# Shaping a minibinder against a Bradyrhizobium YybH family protein

The target, a YybH family protein from an unclassified Bradyrhizobium: MVLLPTADSETKQFFLAWLDTFAGCVREVDYASARPLFHPDVLAFGTHNDVIPGLDQWVSTQWDNVWPKTTDFRFVLDQTSVLAAADGTMATVIAPWTSTGYHPDGSAFARPGRATMVFSREGDNWLCVHSHMSLNRSVPQTSHANRPVKAW

The starting binder, 69 residues with three helices: MVQKLLFALSAVRRLVEDNGLEDEEVAELHRQAKEVIHEREDMTKEELRKEIIKRLKEIIKAAERIAKQ

Predicted structure:
Amino acid sequence: MVLLPTADSETKQFFLAWLDTFAGCVREVDYASARPLFHPDVLAFGTHNDVIPGLDQWVSTQWDNVWPKTTDFRFVLDQTSVLAAADGTMATVIAPWTSTGYHPDGSAFARPGRATMVFSREGDNWLCVHSHMSLNRSVPQTSHANRPVKAW
Amino acid sequence: MVQKLLFALSAVRRLVEDNGLEDEEVAELHRQAKEVIHEREDMTKEELRKEIIKRLKEIIKAAERIAKQ
Repeated sequence: MVLLPTADSETKQFFLAWLDTFAGCVREVDYASARPLFHPDVLAFGTHNDVIPGLDQWVSTQWDNVWPKTTDFRFVLDQTSVLAAADGTMATVIAPWTSTGYHPDGSAFARPGRATMVFSREGDNWLCVHSHMSLNRSVPQTSHANRPVKAW
Repeated sequence: MVQKLLFALSAVRRLVEDNGLEDEEVAELHRQAKEVIHEREDMTKEELRKEIIKRLKEIIKAAERIAKQ
């Protein structure tokens, strides 16, 4: 039996900080700060589409429909696992997350989900190259709010 | 590493938020620090690191003034 390639403490702390940074960008609808966290050719699964190829398309088809329309996005860091290749070239993060959605009448609902995010090392940076975000079962897909995208 | 500088700014921002120390000055200082990282041209890694550390100190100082009110 092969043990899971669990990341060492330093690598895990790096990715917990990465997740916390990304979640902050989501809460502030701060695309400009979030973009450098991703490879420009990132492959994403959103909740509405098959594979979304590339960061620009992912922003226009998924981020625009989620980030301004929800609040309080946070990863559940104490339930997050990080797997890493021994040669330091790739890592995978498996993280539950929570957020708040809104019905058309403005009332709130819990909007939890899960993420699998895959990272590749490029020089001194780790870039997310694949993101798979999904809602937990029975969570409403649509959320109704309109927070502005942060002016840089 | 540029990403670690971004993480440091994010950690300070969260500390400020979690303790109710946010105001317009603190938010603007955070925006300016992120702008330095985003628009850095011709800065060495060491120059960038020193500049971001300086700006982090300004953010903490501004938050301390709020905490004393």

Every structure and effect described here rests on computational prediction, not on measurement.

The site includes a largely nonpolar helical patch of target Phe14, Ala17, Trp18 and Thr21, which faces binder helix 1. Target Asp20, Glu28 and Asp30 offer negative charges, and target Trp152, in a loop, meets helix 2.

Each step mutates the working design, the best one so far, and its mutations are kept only if the prediction improves. Residues belong to the binder unless marked as the target's.

## Helices 1 and 2 across the site

Problem 1. Might the Phe7Asn/Arg13Asn variant be expected to bind more poorly than the starting design?

Solution. Yes, much poorer binding is expected. On helix 1, Phe7 rests against target Phe14, Ala17, Trp18 and Thr21, while Arg13 forms a salt bridge with target Glu28. Small, neutral asparagine probably replaces neither the ring nor the charge. The variant cannot be placed reliably on the target, and the two losses cannot be separated.

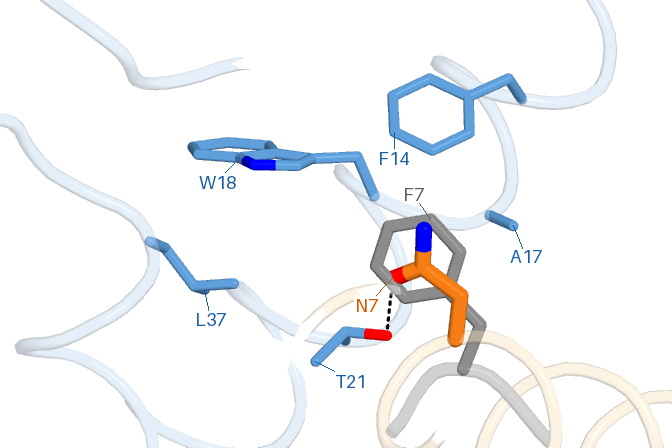
Phe7Asn beside target Phe14, Ala17, Trp18 and Thr21, with the old side chain gray, the new one orange and target residues blue. Each close-up shows one of several predicted models, with close polar atoms joined by dashes; the description keeps to bonds found in a majority of the models.

Problem 2. Is Lys4Met/Arg31Trp predicted to bind better than, worse than or the same as the working design?

Solution. Far worse. Lys4 on helix 1 touches target Phe14, and Arg31 on helix 2 lies against target Trp152. Hydrophobic replacements could in principle suit these aromatic partners, but no dependable binding arrangement emerges, so the cause stays open.

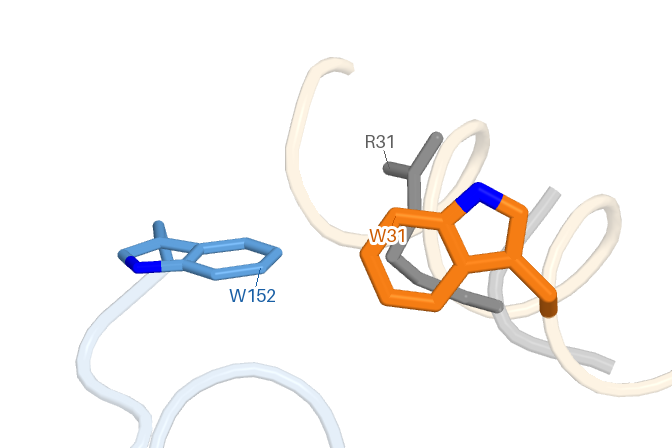
Arg31Trp beside target Trp152.

Problem 3. Does Phe7Leu/Lys34His weaken or strengthen the binder's modelled grip?

Solution. It weakens it greatly, leaving the binder's placement uncertain. Leucine keeps position 7 nonpolar but lacks phenylalanine's broad, flat face. Histidine, shorter than lysine and mostly neutral, is unlikely to preserve the salt bridge from Lys34 on helix 2 to target Asp30. Either change could be responsible.

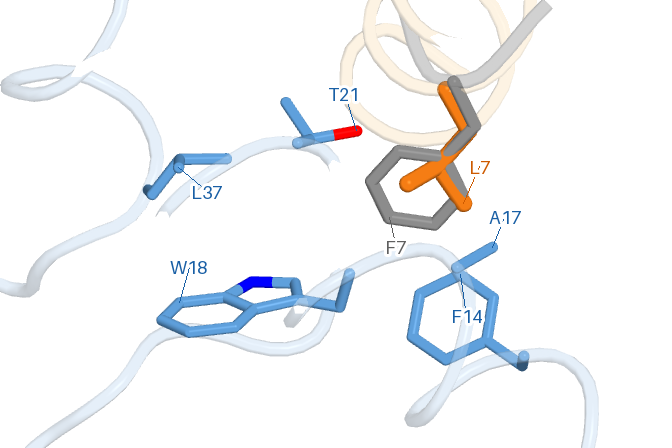
Phe7Leu with target Phe14, Ala17, Trp18 and Thr21.

Problem 4. Predict the direction in which Arg13Glu/Lys34Leu shifts affinity.

Solution. Downward; predicted affinity drops. Arg13 and Lys34 pair with target Glu28 and Asp30, respectively. Glutamate would bring a like charge toward the first, and leucine offers no charge to the second. Lost attraction is a reasonable inference, although the new contacts cannot be trusted.

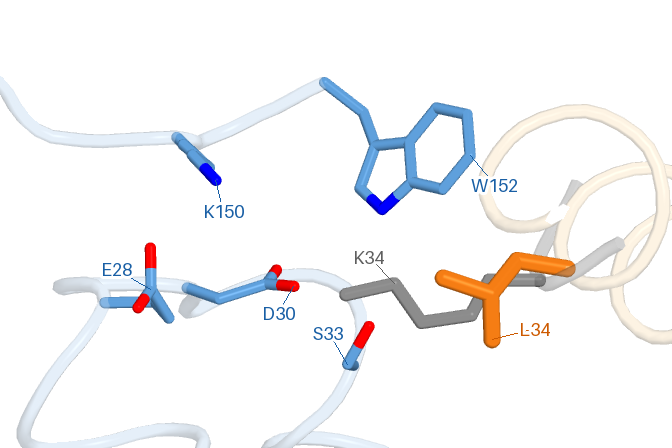
Lys34Leu near target Glu28, Asp30, Ser33 and Trp152.

Problem 5. Estimate whether Gln3Ile/Arg31His improves, impairs or maintains binding.

Solution. It is predicted to impair binding. Gln3, early in helix 1, touches target Phe14 and Asn125 and hydrogen-bonds to the backbone of target Trp126. Isoleucine's side chain cannot form that bond and meets target Leu37 instead. His31 loses the hold on target Trp152 and finds no steady substitute. Lys4 and Leu6 also part from target Phe14 and Thr21, respectively, suggesting a wider loosening.

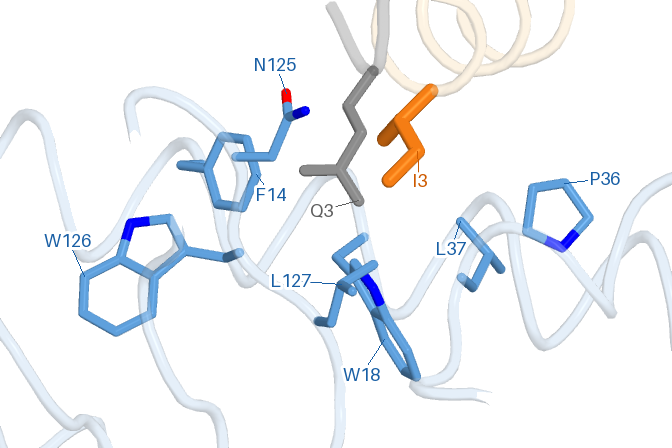
Gln3Ile among target Phe14, Leu37, Asn125 and Trp126.

Problem 6. Does predicted binding survive Gln3Phe/Leu6Ile intact?

Solution. No, it weakens, and no clear bound arrangement remains. Phenylalanine lacks the amide that links Gln3 to target Trp126. Isoleucine branches closer to the backbone than leucine, which may alter how position 6 fits against target Thr21.

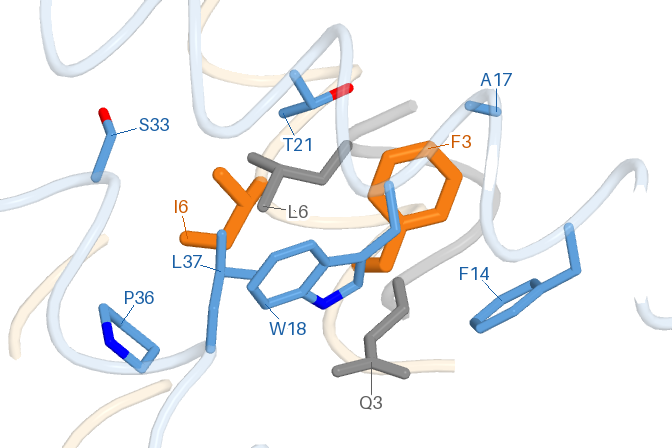
Gln3Phe/Leu6Ile with target Phe14, Trp18, Thr21 and Leu37.

Problem 7. Might Gln3Asn/Lys34Arg be expected to bind more poorly?

Solution. Yes, much poorer binding is expected, with no reliable placement. Both mutations preserve chemistry but change shape. The shorter asparagine may fall short of the target Trp126 backbone, and arginine's broad tip may fit less well near target Asp30. Conservative substitutions can evidently be costly in combination.

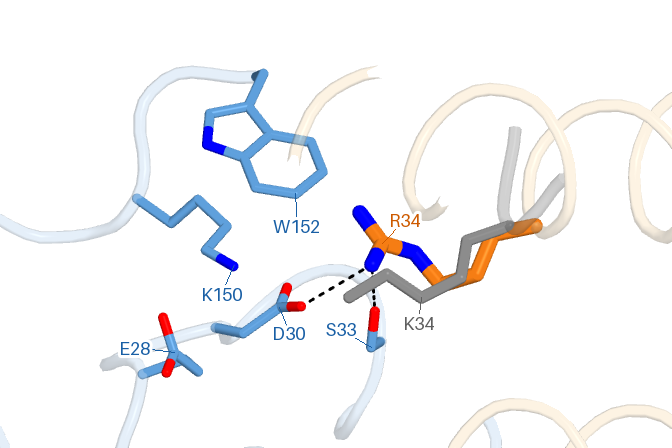
Lys34Arg near target Glu28, Asp30, Lys150 and Trp152.

## The flanks at target Asp20 and Trp152

Problem 8. Is Arg14Tyr/Glu35Ile better, worse or the same for predicted binding?

Solution. Far worse, so the starting sequence remains the working design. Arg14 on helix 1 makes a salt bridge to target Asp20, which tyrosine cannot reproduce. Glu35 on helix 2 leans on target Trp152. The variant's structure is too uncertain to show whether isoleucine does likewise.

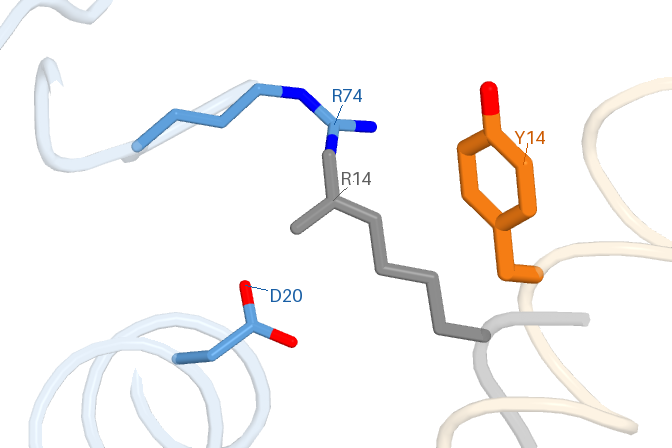
Arg14Tyr, superimposed on the earlier design's pose, near target Asp20 and Arg74.

Problem 9. Does Glu35Lys/Asp42Asn weaken or strengthen the modelled grip?

Solution. It strengthens it, and both mutations join the working design. Lys35 lies against target Trp152 as glutamate does, while loop position 42 has no steady target contact before or after. Lysine may suit the electron-rich aromatic ring, or a more positive binder may suit the site's acidic residues. Neither mutation can be credited alone.

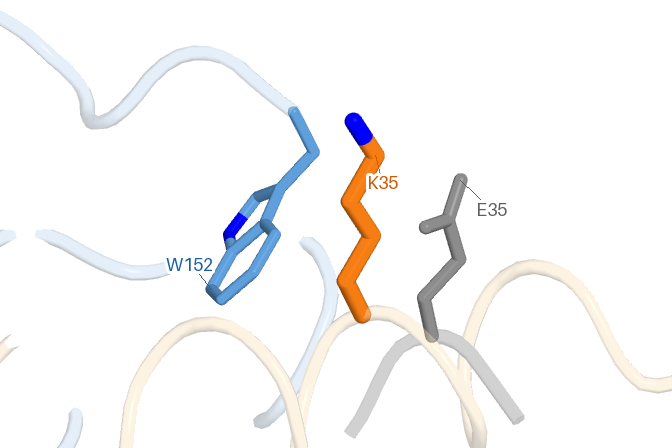
Glu35Lys beside target Trp152.

## The helix 1 face and its surroundings

Problem 10. Predict the direction in which Phe7Tyr/Arg31Leu shifts affinity.

Solution. Sharply downward, by prediction. Tyr7 keeps target Phe14, Trp18 and Thr21 but trades target Ala17 for Leu37. Leu31 still touches target Trp152. Leu6 even gains target Ser33, and Ser10 a hydrogen bond to target Thr21, so the contacts do not readily explain the drop. One possibility is that tyrosine's hydroxyl is costly to bury in a nonpolar patch.

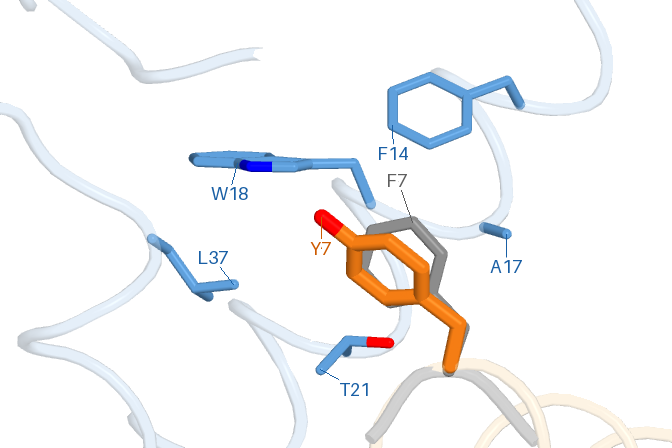
Phe7Tyr with target Phe14, Ala17, Trp18, Thr21 and Leu37.

Problem 11. Estimate whether Asn19Lys/Glu58Gln improves, impairs or maintains binding.

Solution. It is predicted to improve binding greatly, and both mutations are kept. Neither position 19 on helix 1 nor position 58 on helix 3 steadily touches the target, before or after. Elsewhere, His30 gains a hydrogen bond to target Glu28, and Leu6 and Lys34 meet target Ser33 as His38 leaves it. The effect appears indirect, perhaps through greater net positive charge or a small reseating of the helices.

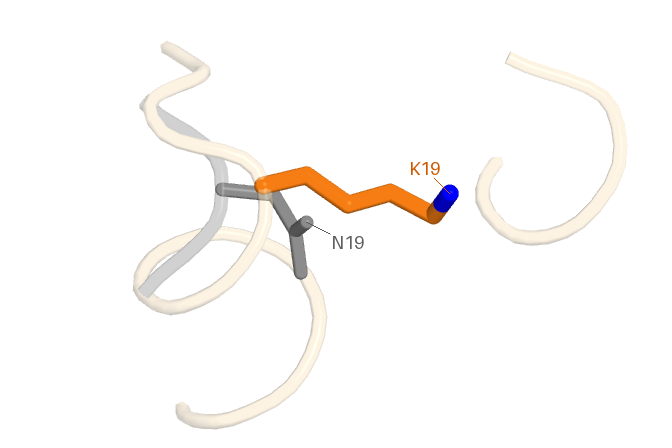
Asn19Lys, with no target residue near enough to draw.

Problem 12. Does predicted binding survive Phe7Tyr/Arg14Glu intact?

Solution. No, it weakens severely. Glu14 replaces the salt bridge to target Asp20 with a pair of neighboring negative charges, which probably repel. Tyr7 again exchanges target Ala17 for Leu37, and Gln3 loses its own contact with target Leu37. Both mutations may contribute.

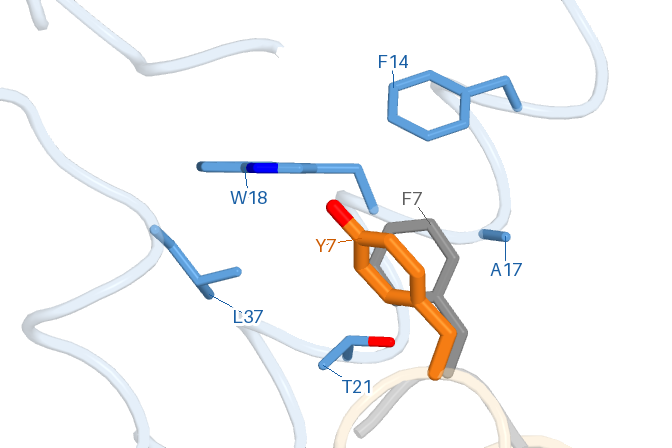
Phe7Tyr amid target Phe14, Ala17, Trp18, Thr21 and Leu37.

Problem 13. Might Ser10Thr/Arg55Leu be expected to bind more poorly?

Solution. No; it is expected to bind better, and it becomes the working design. Ser10 on helix 1 touches target Thr21. Thr10 keeps that contact, hydrogen-bonds to the same residue and also reaches target Asp20, plausibly because it adds a methyl group while retaining a hydroxyl. Position 55 on helix 3 has no steady target contact in either form, though an indirect contribution remains possible.

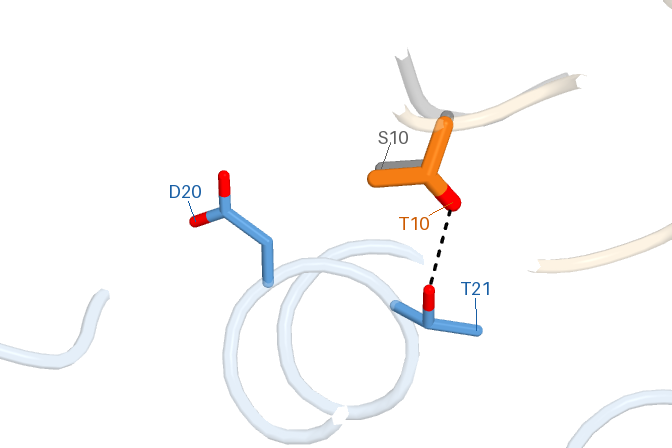
Ser10Thr beside target Asp20 and Thr21.

## Helix 2 paired with helix 1

Problem 14. Is Glu17Gln/His38Tyr predicted to bind better than, worse than or the same as the working design?

Solution. Far worse. Glu17 on helix 1 only grazes target Arg74, and Gln17 has no steady partner. Tyr38 on helix 2 retains histidine's hydrogen bond to target Asp30 and its contacts with target Asp30, Ala32 and Trp152.

The losses lie nearby: His30 and Arg40 give up hydrogen bonds to target Glu28 and the target Ala32 backbone, respectively, and Ile37 leaves target Ser33. Lys34 gains a hydrogen bond to target Ser33 but approaches the like charge of target Lys150. The larger ring may displace helix 2, although this step does not isolate it.

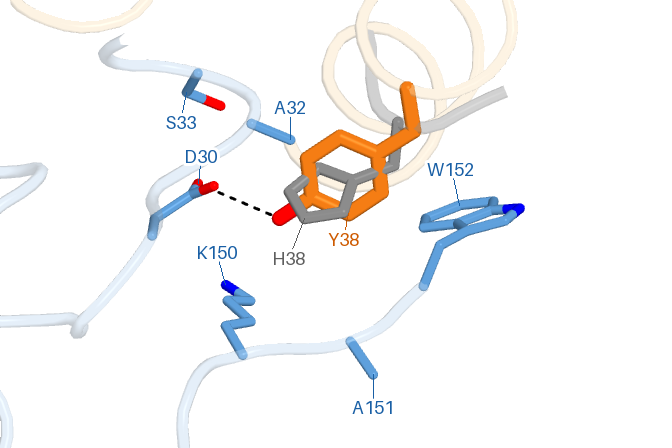
His38Tyr with target Asp30, Ala32, Ser33 and Trp152.

Problem 15. Does Arg14Tyr/Arg31Gln weaken or strengthen the modelled grip?

Solution. It weakens it greatly, and the binder can no longer be positioned reliably. Tyrosine cannot form the salt bridge with target Asp20, and glutamine removes a long, positive side chain from beside target Trp152. Every step replacing Arg14 fares far worse, suggesting that its charge matters, though a second mutation is always present.

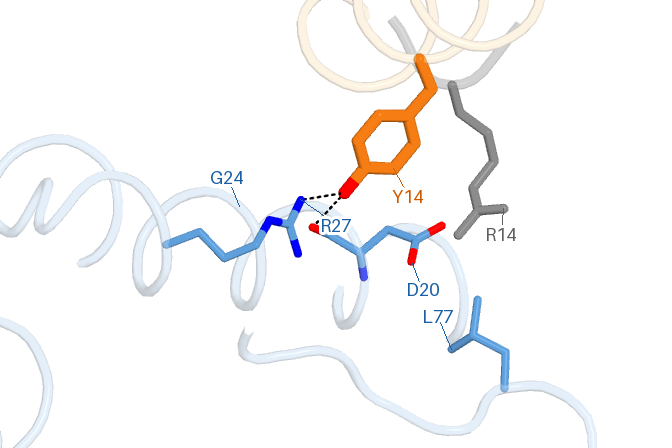
Arg14Tyr near target Asp20, Gly24, Arg27 and Leu77.

Problem 16. Predict the direction in which Phe7Tyr/Ile37Val shifts affinity.

Solution. Downward; predicted affinity falls steeply. Tyr7 holds target Phe14 and Ala17 but loses target Trp18 and Thr21. Val37 on helix 2 preserves isoleucine's contact with target Ser33. Gln3 moves from target Leu37 to Phe14, Leu6 gains target Leu37, and Arg13 gains target Gly24, while Arg31 and Lys34 leave target Trp152 and Ser33, respectively. The binder seems to shift as a whole. Tyr7 accompanies large losses with three different partners, making it the likelier cause.

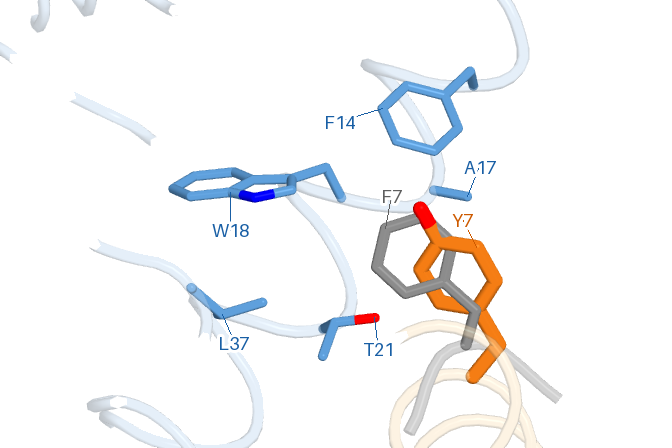
Phe7Tyr alongside target Phe14, Ala17, Trp18 and Thr21.

## The whole interface

The best design overall comes from step 13. It carries Ser10Thr/Asn19Lys/Glu35Lys/Asp42Asn/Arg55Leu/Glu58Gln and is predicted to bind far better than the start.

Its sequence: MVQKLLFALTAVRRLVEDKGLEDEEVAELHRQAKKVIHERENMTKEELRKEIIKLLKQIIKAAERIAKQ

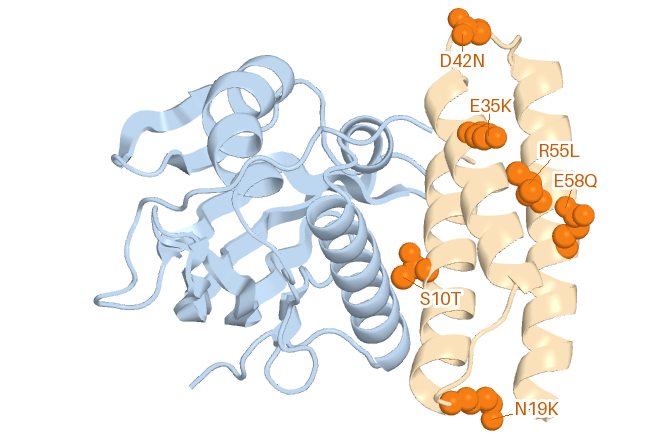
The final complex, with the target pale blue, the binder pale orange and side chains that differ from the start as orange spheres.

On helix 1, the predictions favor phenylalanine at position 7 against target Phe14, Ala17, Trp18 and Thr21, supported by nonpolar Leu6 and the small, hydrogen-bonding Thr10. They favor glutamine at 3 to reach the target Trp126 backbone, and arginines at 13 and 14 for target Glu28 and Asp20.

On helix 2, they favor lysine at 34 to bridge target Glu28 and Asp30, with His30 and His38 hydrogen-bonding to those same acids. Long, positive side chains at 31 and 35 join them around target Trp152. Outside the contact surface, fewer acidic residues may help, although net charge alone does not explain every outcome.

The predictions disfavor replacing Phe7, even with tyrosine or leucine, removing or reversing the salt-bridging charges, altering Gln3 or Arg31, and enlarging His38. Because every mutation comes in a pair, each of these preferences remains an inference.